The binder, an antibody Fv, covered a patch of strands and loops on the dUTP diphosphatase of Stecheria intestinalis. This surface mixed lysines, arginines and an aspartate with hydrophobic side chains and exposed backbone.

Target sequence: MDGPERFRSHSRRTTRRSLMTKQKGMVNIMKKQNKPACIFKKANRGAKVYLPRRATPESAGYDFFLSRNLTIKAGETATLSTGIIADLAPGYVLMLFPRSSLGIKGLEITNTVGIIDADFKLPIAAFLRNNGNNDIVLKHNDRFMQGIIVPYGIAGNDKPISEKRTGGIGSTGR

Starting design: VH: EVKLEESGGGLVQPGGSMKLSCAASGFTFSDYLMDWVRQSPEKGLEWVAEILYKSRRYAIHYAESVKGRFTVSRDDSKSSVYLQMNSLRAEDTGIYYCSGEYLSYWGQGTLVTVSA VL: QVVLTQSPGIMSASPGEKVTITCSASSSVLEVYWFQQKPGTSPKLWIYSTSELASGVPARFRGSGSGTSYSLTISRMEAEDAATYYCQQYSQNSVTFGGGTKLEIK

Backbone model:
């Protein structure tokens, strides 16, 4: 009654279909009613950075581009702003990973996977570590990180510590 | 071309009220947070308030010095942001700017003078 | 709450001199922004994301720093660079500015 039927409720006057045309119309109606899971925007319109984008229509990952030149010596860490804001719909998280081509060279996110919550309003920061044996040299506009937009679940005994986000990096660590 | 234009400043007595307006154009106003920033010779630049946008439930944050006295609001249909200032004090005197896109764009400012 | 402390408060430089203005944060921040303001005008975004020059900013300007220590450098002072410079950082629920550095031409 609930989930699938609410889905069918948006097109409830449509008889049980028999043609691809009616199925396509139903899908288009559902797409019109869905809000995007995420919208990327630049924190500063004048910033020399591309918006994240997928390499192909079937890619899951959105490639992030470097906002500046960056060299990370073997064994060192680096922090940089991407210049990108992610406006996530409620119930979605943006998960950040190194690109596979750089992951092979030992590039990692210092907290394993970057987690961007829907209530985070600041430009996304990248926290990188070179765990490889060679320096990693990256140029402005190189693709260096990828993000996947993912729906997430809430535990049944959930009890948030705070009703509102109160700070930036690390401010919720009590 | 982005334009931000503040209005509504002037002379007001301590304890009085005033409403500032800021009209915006040249960007997608409804997609960005807006800030109010004030400036005085004694304190320099001081952030006052921000208001977010629809997809972030129009969340509002205030500087501690103005909390409870000032109210920020916006009207996306008019591409405008407002600052209602109540219980004004001498230390609220300054030039009030509205700013958009994470302080990338600033208006010309409007002067508020709180004086007996 | 992060406090930004700029140093010096006021300074003078002759044409051609190297100028350095510092901005210290009371706790580590991701990045700082710099604004230039001339008398009778509103602040202008000058440097964003610590080191990136805003549009139209001369190449003699440079921003640098990380953690709690940031700076704005002018490699060769010019008369038009006389202005007040402010550093700024974002927190999730607030924004803070440094106290400003007034840069004068000798």
């Amino acid at each position: 009654m609930d989930g699938p039927e609410r889905f069918r409720s948006h097109s409830r006057r449509t008889t049980r279909r028999s043609l691809m045309t009616k199925q396509k119309g139903m899908v288009n109606i559902m797409k019109k009613q869905n809000k995007p899971a995420c919208i990327f925007k630049k924190a500063n319109r004048g910033a020399k950075v591309y918006l994240p984008r997928r390499a192909t229509p079937e890619s899951a990952g959105y490639d992030f581009f470097l906002s500046r030149n960056l060299t990370i010596k073997a064994g060192e860490t680096a922090t940089l702003s991407t210049g990108i804001i992610a406006d996530l719909a409620p119930g979605y998280v943006l998960m950040l990973f190194p690109r596979s081509s750089l992951g092979i060279k030992g590039l990692e996110i210092t907290n394993t996977v970057g987690i961007i919550d829907a209530d985070f309003k600041l430009p996304i920061a990248a926290f990188l570590r070179n765990n490889g044996n060679n320096d990693i040299v990256l140029k402005h506009n190189d693709r260096f990180m990828q993000g996947i937009i993912v729906p997430y679940g809430i535990a049944g005994n959930d009890k948030p510590i705070s009703e509102k986000r109160t700070g930036g990096i690390g401010s919720t660590g009590r | 071309e982005v334009k931000l234009e503040e209005s509504g400043g002037g002379l007001v007595q301590p304890g009085g009220s005033m409403k500032l307006s800021c009209a915006a154009s040249g960007f997608t106003f409804s997609d960005y947070l807006m800030d109010w920033v004030r400036q005085s010779p004694e304190k320099g630049l001081e952030w006052v308030a921000e208001i977010l946008y629809k997809s972030r439930r129009y969340a509002i944050h205030y500087a501690e010095s103005v909390k409870g006295r000032f109210t920020v609001s916006r009207d996306d249909s008019k591409s405008s942001v407002y600052l209602q200032m109540n219980s004004l004090r001498a230390e609220d005197t300054g030039i009030y700017y509205c700013s958009g896109e994470y302080l990338s764009y600033w208006g010309q400012g409007t002067l508020v003078t709180v004086s007996a | 709450q992060v406090v930004l402390t700029q140093s010096p408060g006021i300074m003078s430089a002759s044409p051609g001199e190297k100028v350095t203005i510092t901005c210290s944060a009371s706790s580590s921040v991701l990045e700082v922004y710099w604004f230039q303001q001339k008398p009778g005008t509103s602040p202008k975004l000058w440097i964003y994301s610590t080191s990136e020059l805003a549009s139209g900013v001369p190449a003699r300007f440079r921003g640098s720093g990380s953690g709690t220590s940031y700076s704005l450098t002018i490699s060769r002072m010019e008369a038009e660079d006389a202005a007040t410079y402010y550093c700024q950082q974002y927190s999730q629920n607030s924004v803070t500015f440094g106290g400003g550095t007034k840069l004068e031409i000798k």

Residues are numbered sequentially along each chain, not by an antibody scheme. In the starting design, the heavy chain met the target around K41–R45 and I85–D87, the light chain reached A47, K48, S81, A125 and the R165–I169 loop, and both converged on the loop containing K121. All structures were modeled, and every effect on binding is a prediction drawn from them rather than a measurement.

## Round 1

Heavy-chain R56A + light-chain Q92N was predicted to weaken binding severely. Heavy-chain R56 had formed a salt bridge with target D87 and hydrogen-bonded to the target backbone at A86, A118 and F120, which an alanine side chain cannot do. Light-chain Q92 had lain against target K121, R165 and G167. The mutant could not be placed reliably, so the starting design remained the running best.

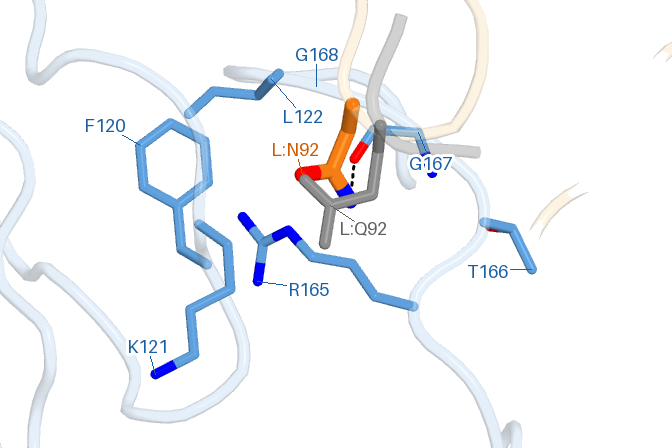
Light-chain Q92N near target K121, R165 and G167, with the old side chain gray, the new one orange and target residues blue. These views use one predicted model apiece and draw its polar contacts as dashes; the text counts only contacts that most of the models share.

## Round 2

Heavy-chain Y102L + light-chain E52N was predicted to be neutral and was not kept. Leucine gave up the tyrosine's packing on target A43 and I85 and its hydrogen bond to the K121 backbone, but found target P123. That contact, and new ones from light-chain L30 and Q92, may have compensated. Light-chain position 52 only grazed the target in either form.

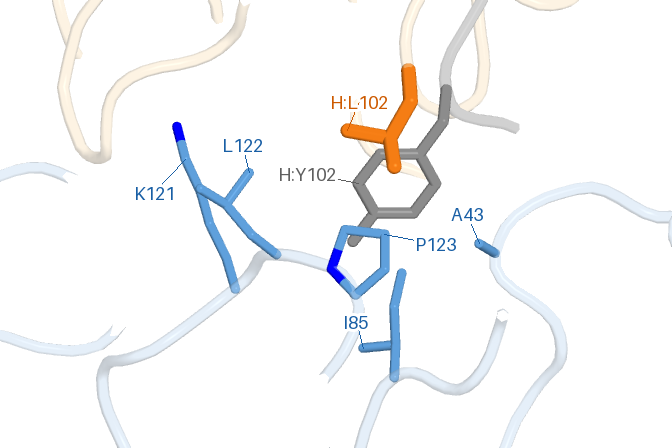
Heavy-chain Y102L with target A43, I85, K121 and P123.

## Round 3

Predicted affinity fell sharply with heavy-chain Y32H + R56S, which was discarded. Heavy-chain Y32 had rested on target K41, but no credible complex emerged to show what histidine did. Serine, short and uncharged, probably could not replace the arginine's bonds to target D87 and the surrounding backbone.

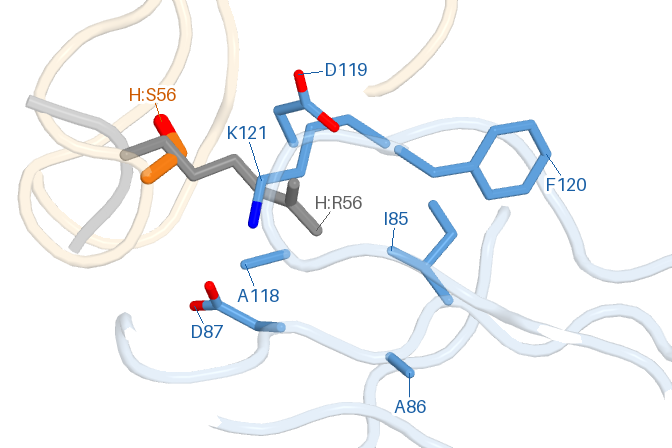
Heavy-chain R56S with target A86, D87, A118 and F120.

## Round 4

Heavy-chain R56A + E101D was predicted to bind far worse, again without a dependable model. Aspartate kept the charge of heavy-chain E101, which had paired with target R45, but shortened its reach. Loss of heavy-chain R56 was common to every large drop so far and was the likelier cause, although it was never tested alone.

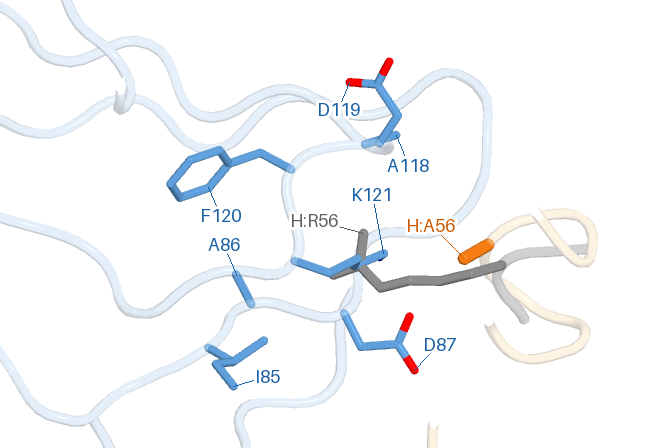
Heavy-chain R56A with target A86, D87, A118 and F120.

## Round 5

Light-chain Y48M + Y90R was predicted to strengthen binding and became the running best. At framework position 48, methionine lost the tyrosine's hydrogen bond to the target K48 backbone but packed on target N44 as well as A47. Light-chain R90 still lay on target L122. Light-chain Y33 and the backbone of heavy-chain E101 gained hydrogen bonds to target N44, while light-chain L30 lost target I169. A closer fit around N44 may explain the gain, but neither mutation was isolated.

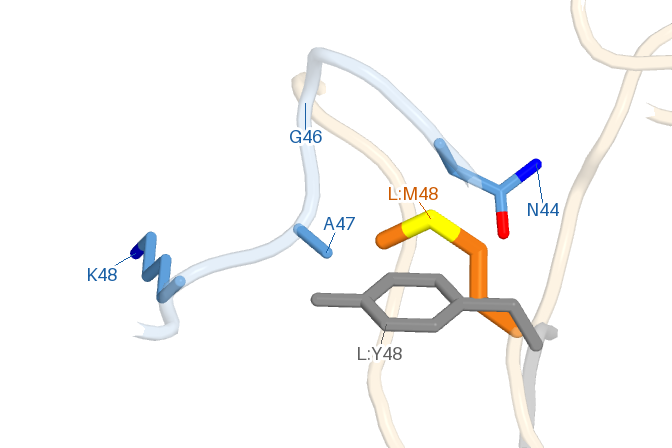
Light-chain Y48M with target N44, A47 and K48.

## Round 6

Heavy-chain Y53K + Y102I was predicted to be strongly deleterious and was dropped. Heavy-chain Y53 had hydrogen-bonded to target K41 and D87, and Y102 had packed on target A43 and I85. The mutant's placement was too uncertain to interpret. Since leucine had been tolerated at 102, suspicion fell on the new lysine near target K41, though β-branched isoleucine may also have fitted poorly.

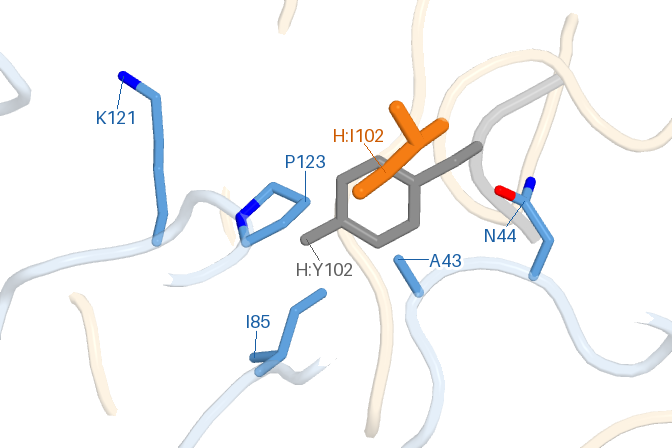
Heavy-chain Y102I with target A43, I85 and K121.

## Round 7

Heavy-chain E101G + light-chain S94T left predicted affinity essentially unchanged and was not adopted. Glycine lost the glutamate's contacts with target R45, including the salt bridge, yet kept the backbone hydrogen bond to target N44. Light-chain position 94 had no persistent contact before or after. The salt bridge appeared dispensable, perhaps because desolvating the charges offset their attraction.

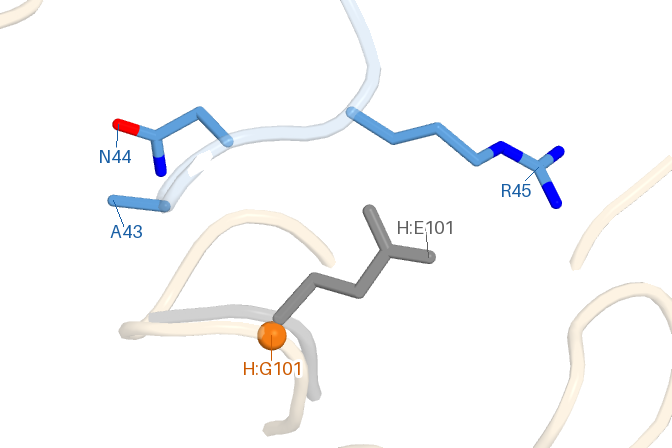
Heavy-chain E101G with target A43, N44 and R45.

## Round 8

Predicted affinity fell with heavy-chain Y102W + light-chain Y33A, so the running best stood. Tryptophan spread across target A43, I85 and K121–P123 but lacked the tyrosine's hydrogen bond to the K121 backbone. Alanine removed the ring and hydroxyl with which light-chain Y33 had held target N44, and heavy-chain Y32 came off target K41. The broader packing apparently did not repay these losses.

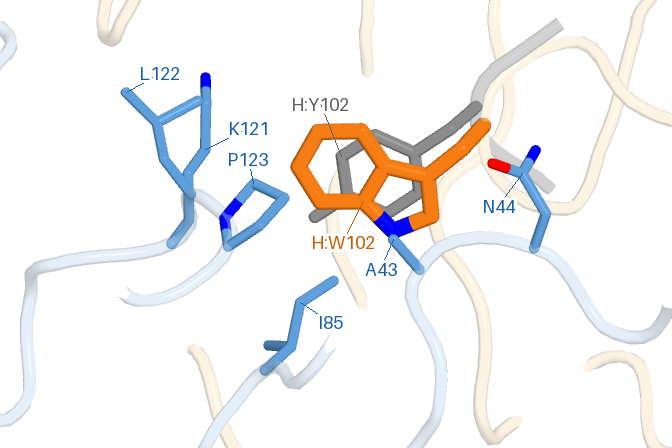
Heavy-chain Y102W with target A43, I85 and K121–P123.

## Round 9

Light-chain L30S + E52D was predicted to bind about as well as the running best and was set aside. Serine barely reached target S81 and A125, where leucine had packed. Aspartate lost the glutamate's contact with target A47 but added a salt bridge to target K48, whose backbone also gained a hydrogen bond from light-chain L53. These changes may have canceled.

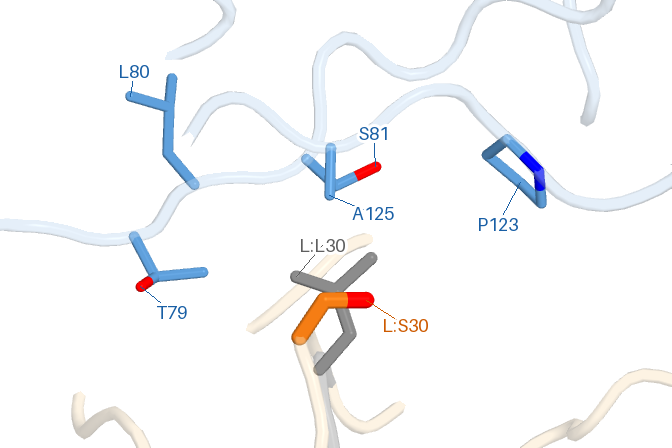
Light-chain L30S with target T79, S81 and A125.

## Round 10

Heavy-chain Y32D + R56K was predicted to be beneficial and was carried forward. Lysine preserved the salt bridge to target D87 and the hydrogen bonds to the A86, A118 and F120 backbone, while its packing shifted from K121 to D87 and F120. Heavy-chain S55 also settled against target D87. Unlike alanine or serine, lysine offered a long, positive hydrogen-bond donor, which this site seemed to require. Heavy-chain D32 lost the tyrosine's contact with target K41, and the contacts did not reveal its contribution.

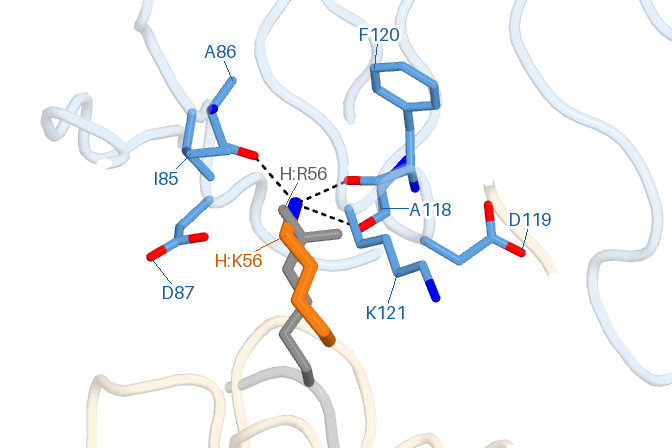
Heavy-chain R56K with target A86, D87, A118, F120 and K121.

## Round 11

Heavy-chain D31K + light-chain L30R was predicted to be neutral and was not retained. Heavy-chain position 31 bonded to target K41 through its backbone, a contact that survived the charge reversal. Light-chain R30 exchanged packing on target S81 and A125 for contacts with L122, P123 and G170. Elsewhere, heavy-chain S55 gained a hydrogen bond to target D87, but target K121 lost one with heavy-chain H61 and came near the like charge of light-chain R90.

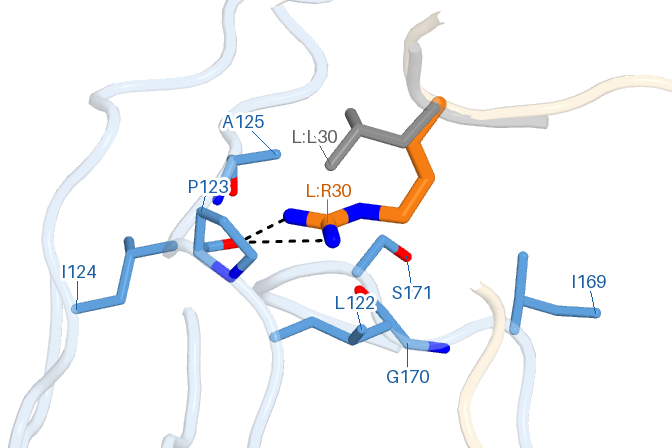
Light-chain L30R with target L122, P123, A125 and G170.

## Round 12

Heavy-chain F27Q + Y105P was predicted to weaken binding and was rejected. Heavy-chain F27 had brushed target R45 and Y105 had packed on it, whereas neither replacement kept a lasting contact. Heavy-chain E101 and S104 also lost their hydrogen bonds to target N44, suggesting that proline had distorted CDR-H3. A new salt bridge between heavy-chain D32 and target R45 was apparently insufficient.

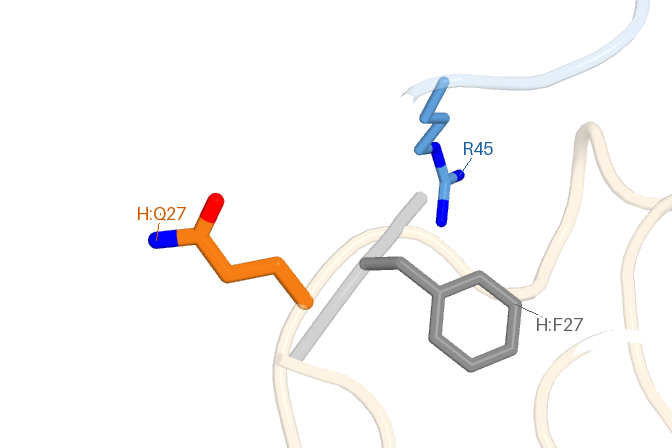
Heavy-chain F27Q with target R45.

## Round 13

Heavy-chain K56R + light-chain M48Y, which restored both starting residues, was predicted to bind worse and was not kept. Arginine retained the polar network but packed on target K121 instead of D87 and F120. Tyrosine regained its hydrogen bond to the target K48 backbone. However, contacts from heavy-chain S55 to target D87, heavy-chain E101 to target N44 and light-chain E52 to target A47 disappeared. This supported the lysine and methionine as a pair without separating their effects.

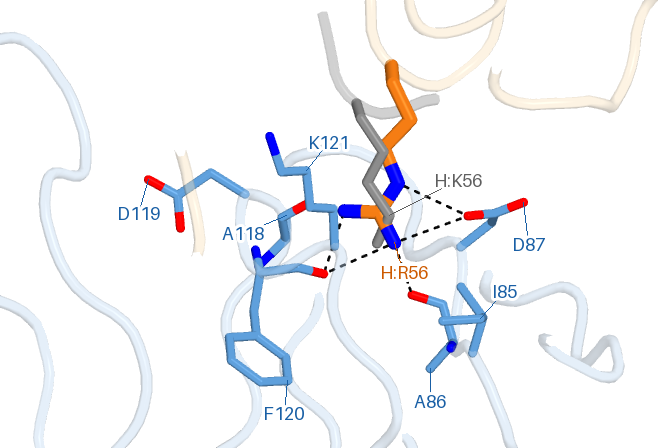
Heavy-chain K56R with target A86, D87, A118, F120 and K121.

## Round 14

Predicted affinity rose with heavy-chain E101G + light-chain L30I, which became the running best. Glycine again kept only the backbone hydrogen bond to target N44. Isoleucine retained the leucine's packing on target S81 and A125 and extended it to T79, F127 and I169. Because E101G had been part of a neutral pair in round 7, better filling of this largely nonpolar patch was the more plausible source of the gain.

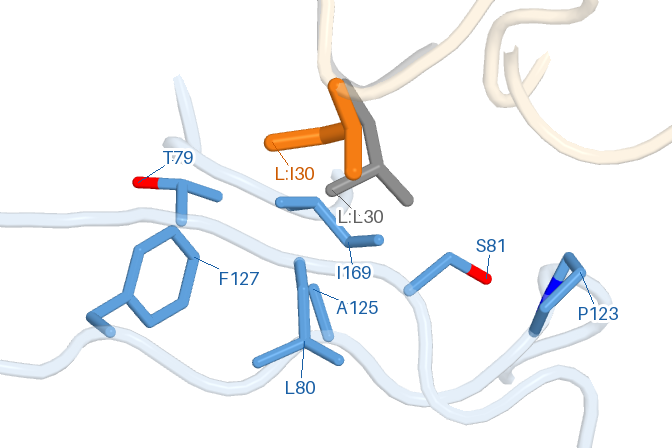
Light-chain L30I with target T79, S81, A125, F127 and I169.

## Round 15

Light-chain I30Y + Q92N was predicted to be deleterious, leaving the running best in place. Tyrosine hydrogen-bonded to the target backbone from P123 to A125 but no longer packed on T79 or S81. The shorter asparagine bonded to the backbone of target G167 and G168 but lost the glutamine's packing on K121 and R165. Heavy-chain K56 also stopped packing on target D87. The added hydrogen bonds seemingly could not replace the lost fit.

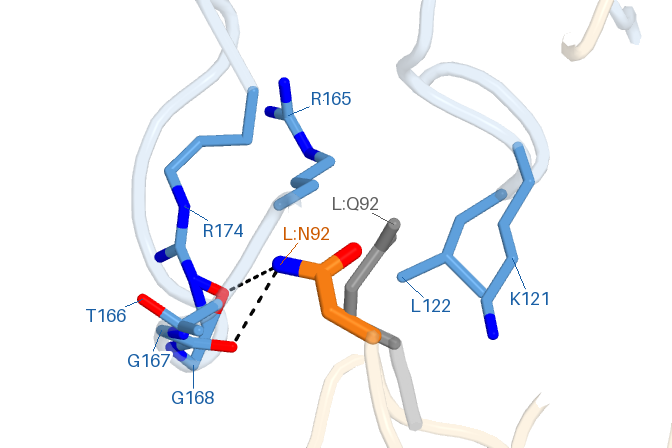
Light-chain Q92N with target K121, R165, G167 and G168.

## Round 16

Light-chain S49A + S91G made no appreciable difference to predicted binding and was not adopted. Both serines were peripheral: alanine lost a marginal contact with target S81, and glycine, like the serine before it, only skimmed target K121 and L122.

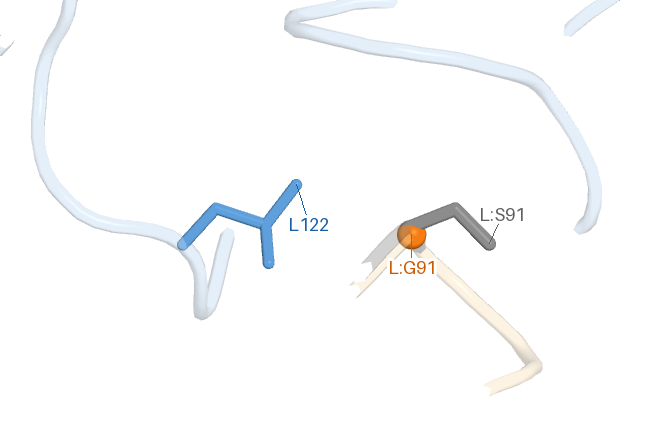
Light-chain S91G with target L122.

## Final design and target preferences

The best design came from round 14 and carried heavy-chain Y32D + R56K + E101G and light-chain L30I + Y48M + Y90R. It was predicted to bind far better than the starting design, with a confidently modeled interface.

Final design: VH: EVKLEESGGGLVQPGGSMKLSCAASGFTFSDDLMDWVRQSPEKGLEWVAEILYKSKRYAIHYAESVKGRFTVSRDDSKSSVYLQMNSLRAEDTGIYYCSGGYLSYWGQGTLVTVSA VL: QVVLTQSPGIMSASPGEKVTITCSASSSVIEVYWFQQKPGTSPKLWIMSTSELASGVPARFRGSGSGTSYSLTISRMEAEDAATYYCQQRSQNSVTFGGGTKLEIK

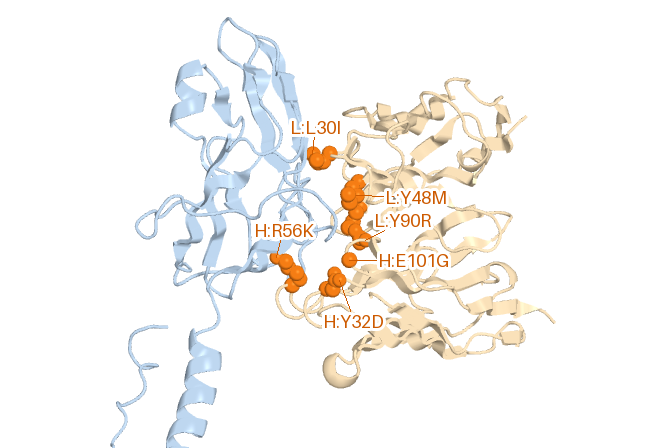
The final complex, with the target pale blue, the binder pale orange and side chains that differ from the start as orange spheres.

The predictions favored a long, positive side chain at heavy-chain 56, pairing with target D87 and donating hydrogen bonds to the neighboring backbone. The best design used lysine there, flanked by heavy-chain Y53 on target K41 and D87. Target K121 was held by heavy-chain E50, L52 and Y102 and light-chain Q92. Around target N44, the models favored light-chain Y33 and M48 together with hydrogen bonds from CDR-H3. Light-chain 30 tolerated several chemistries, but branched, hydrophobic isoleucine appeared to suit the patch around target A125, F127 and I169 best. A salt bridge from heavy-chain 101 to target R45 seemed unnecessary.

Although mutations were always tested in pairs, the predictions argued most strongly against small, uncharged residues at heavy-chain 56 and against replacing heavy-chain Y53 and Y102 together with lysine and isoleucine. They also disfavored proline at heavy-chain 105, losing contacts with target N44, and trading close packing for extra hydrogen bonds at light-chain 30 and 92.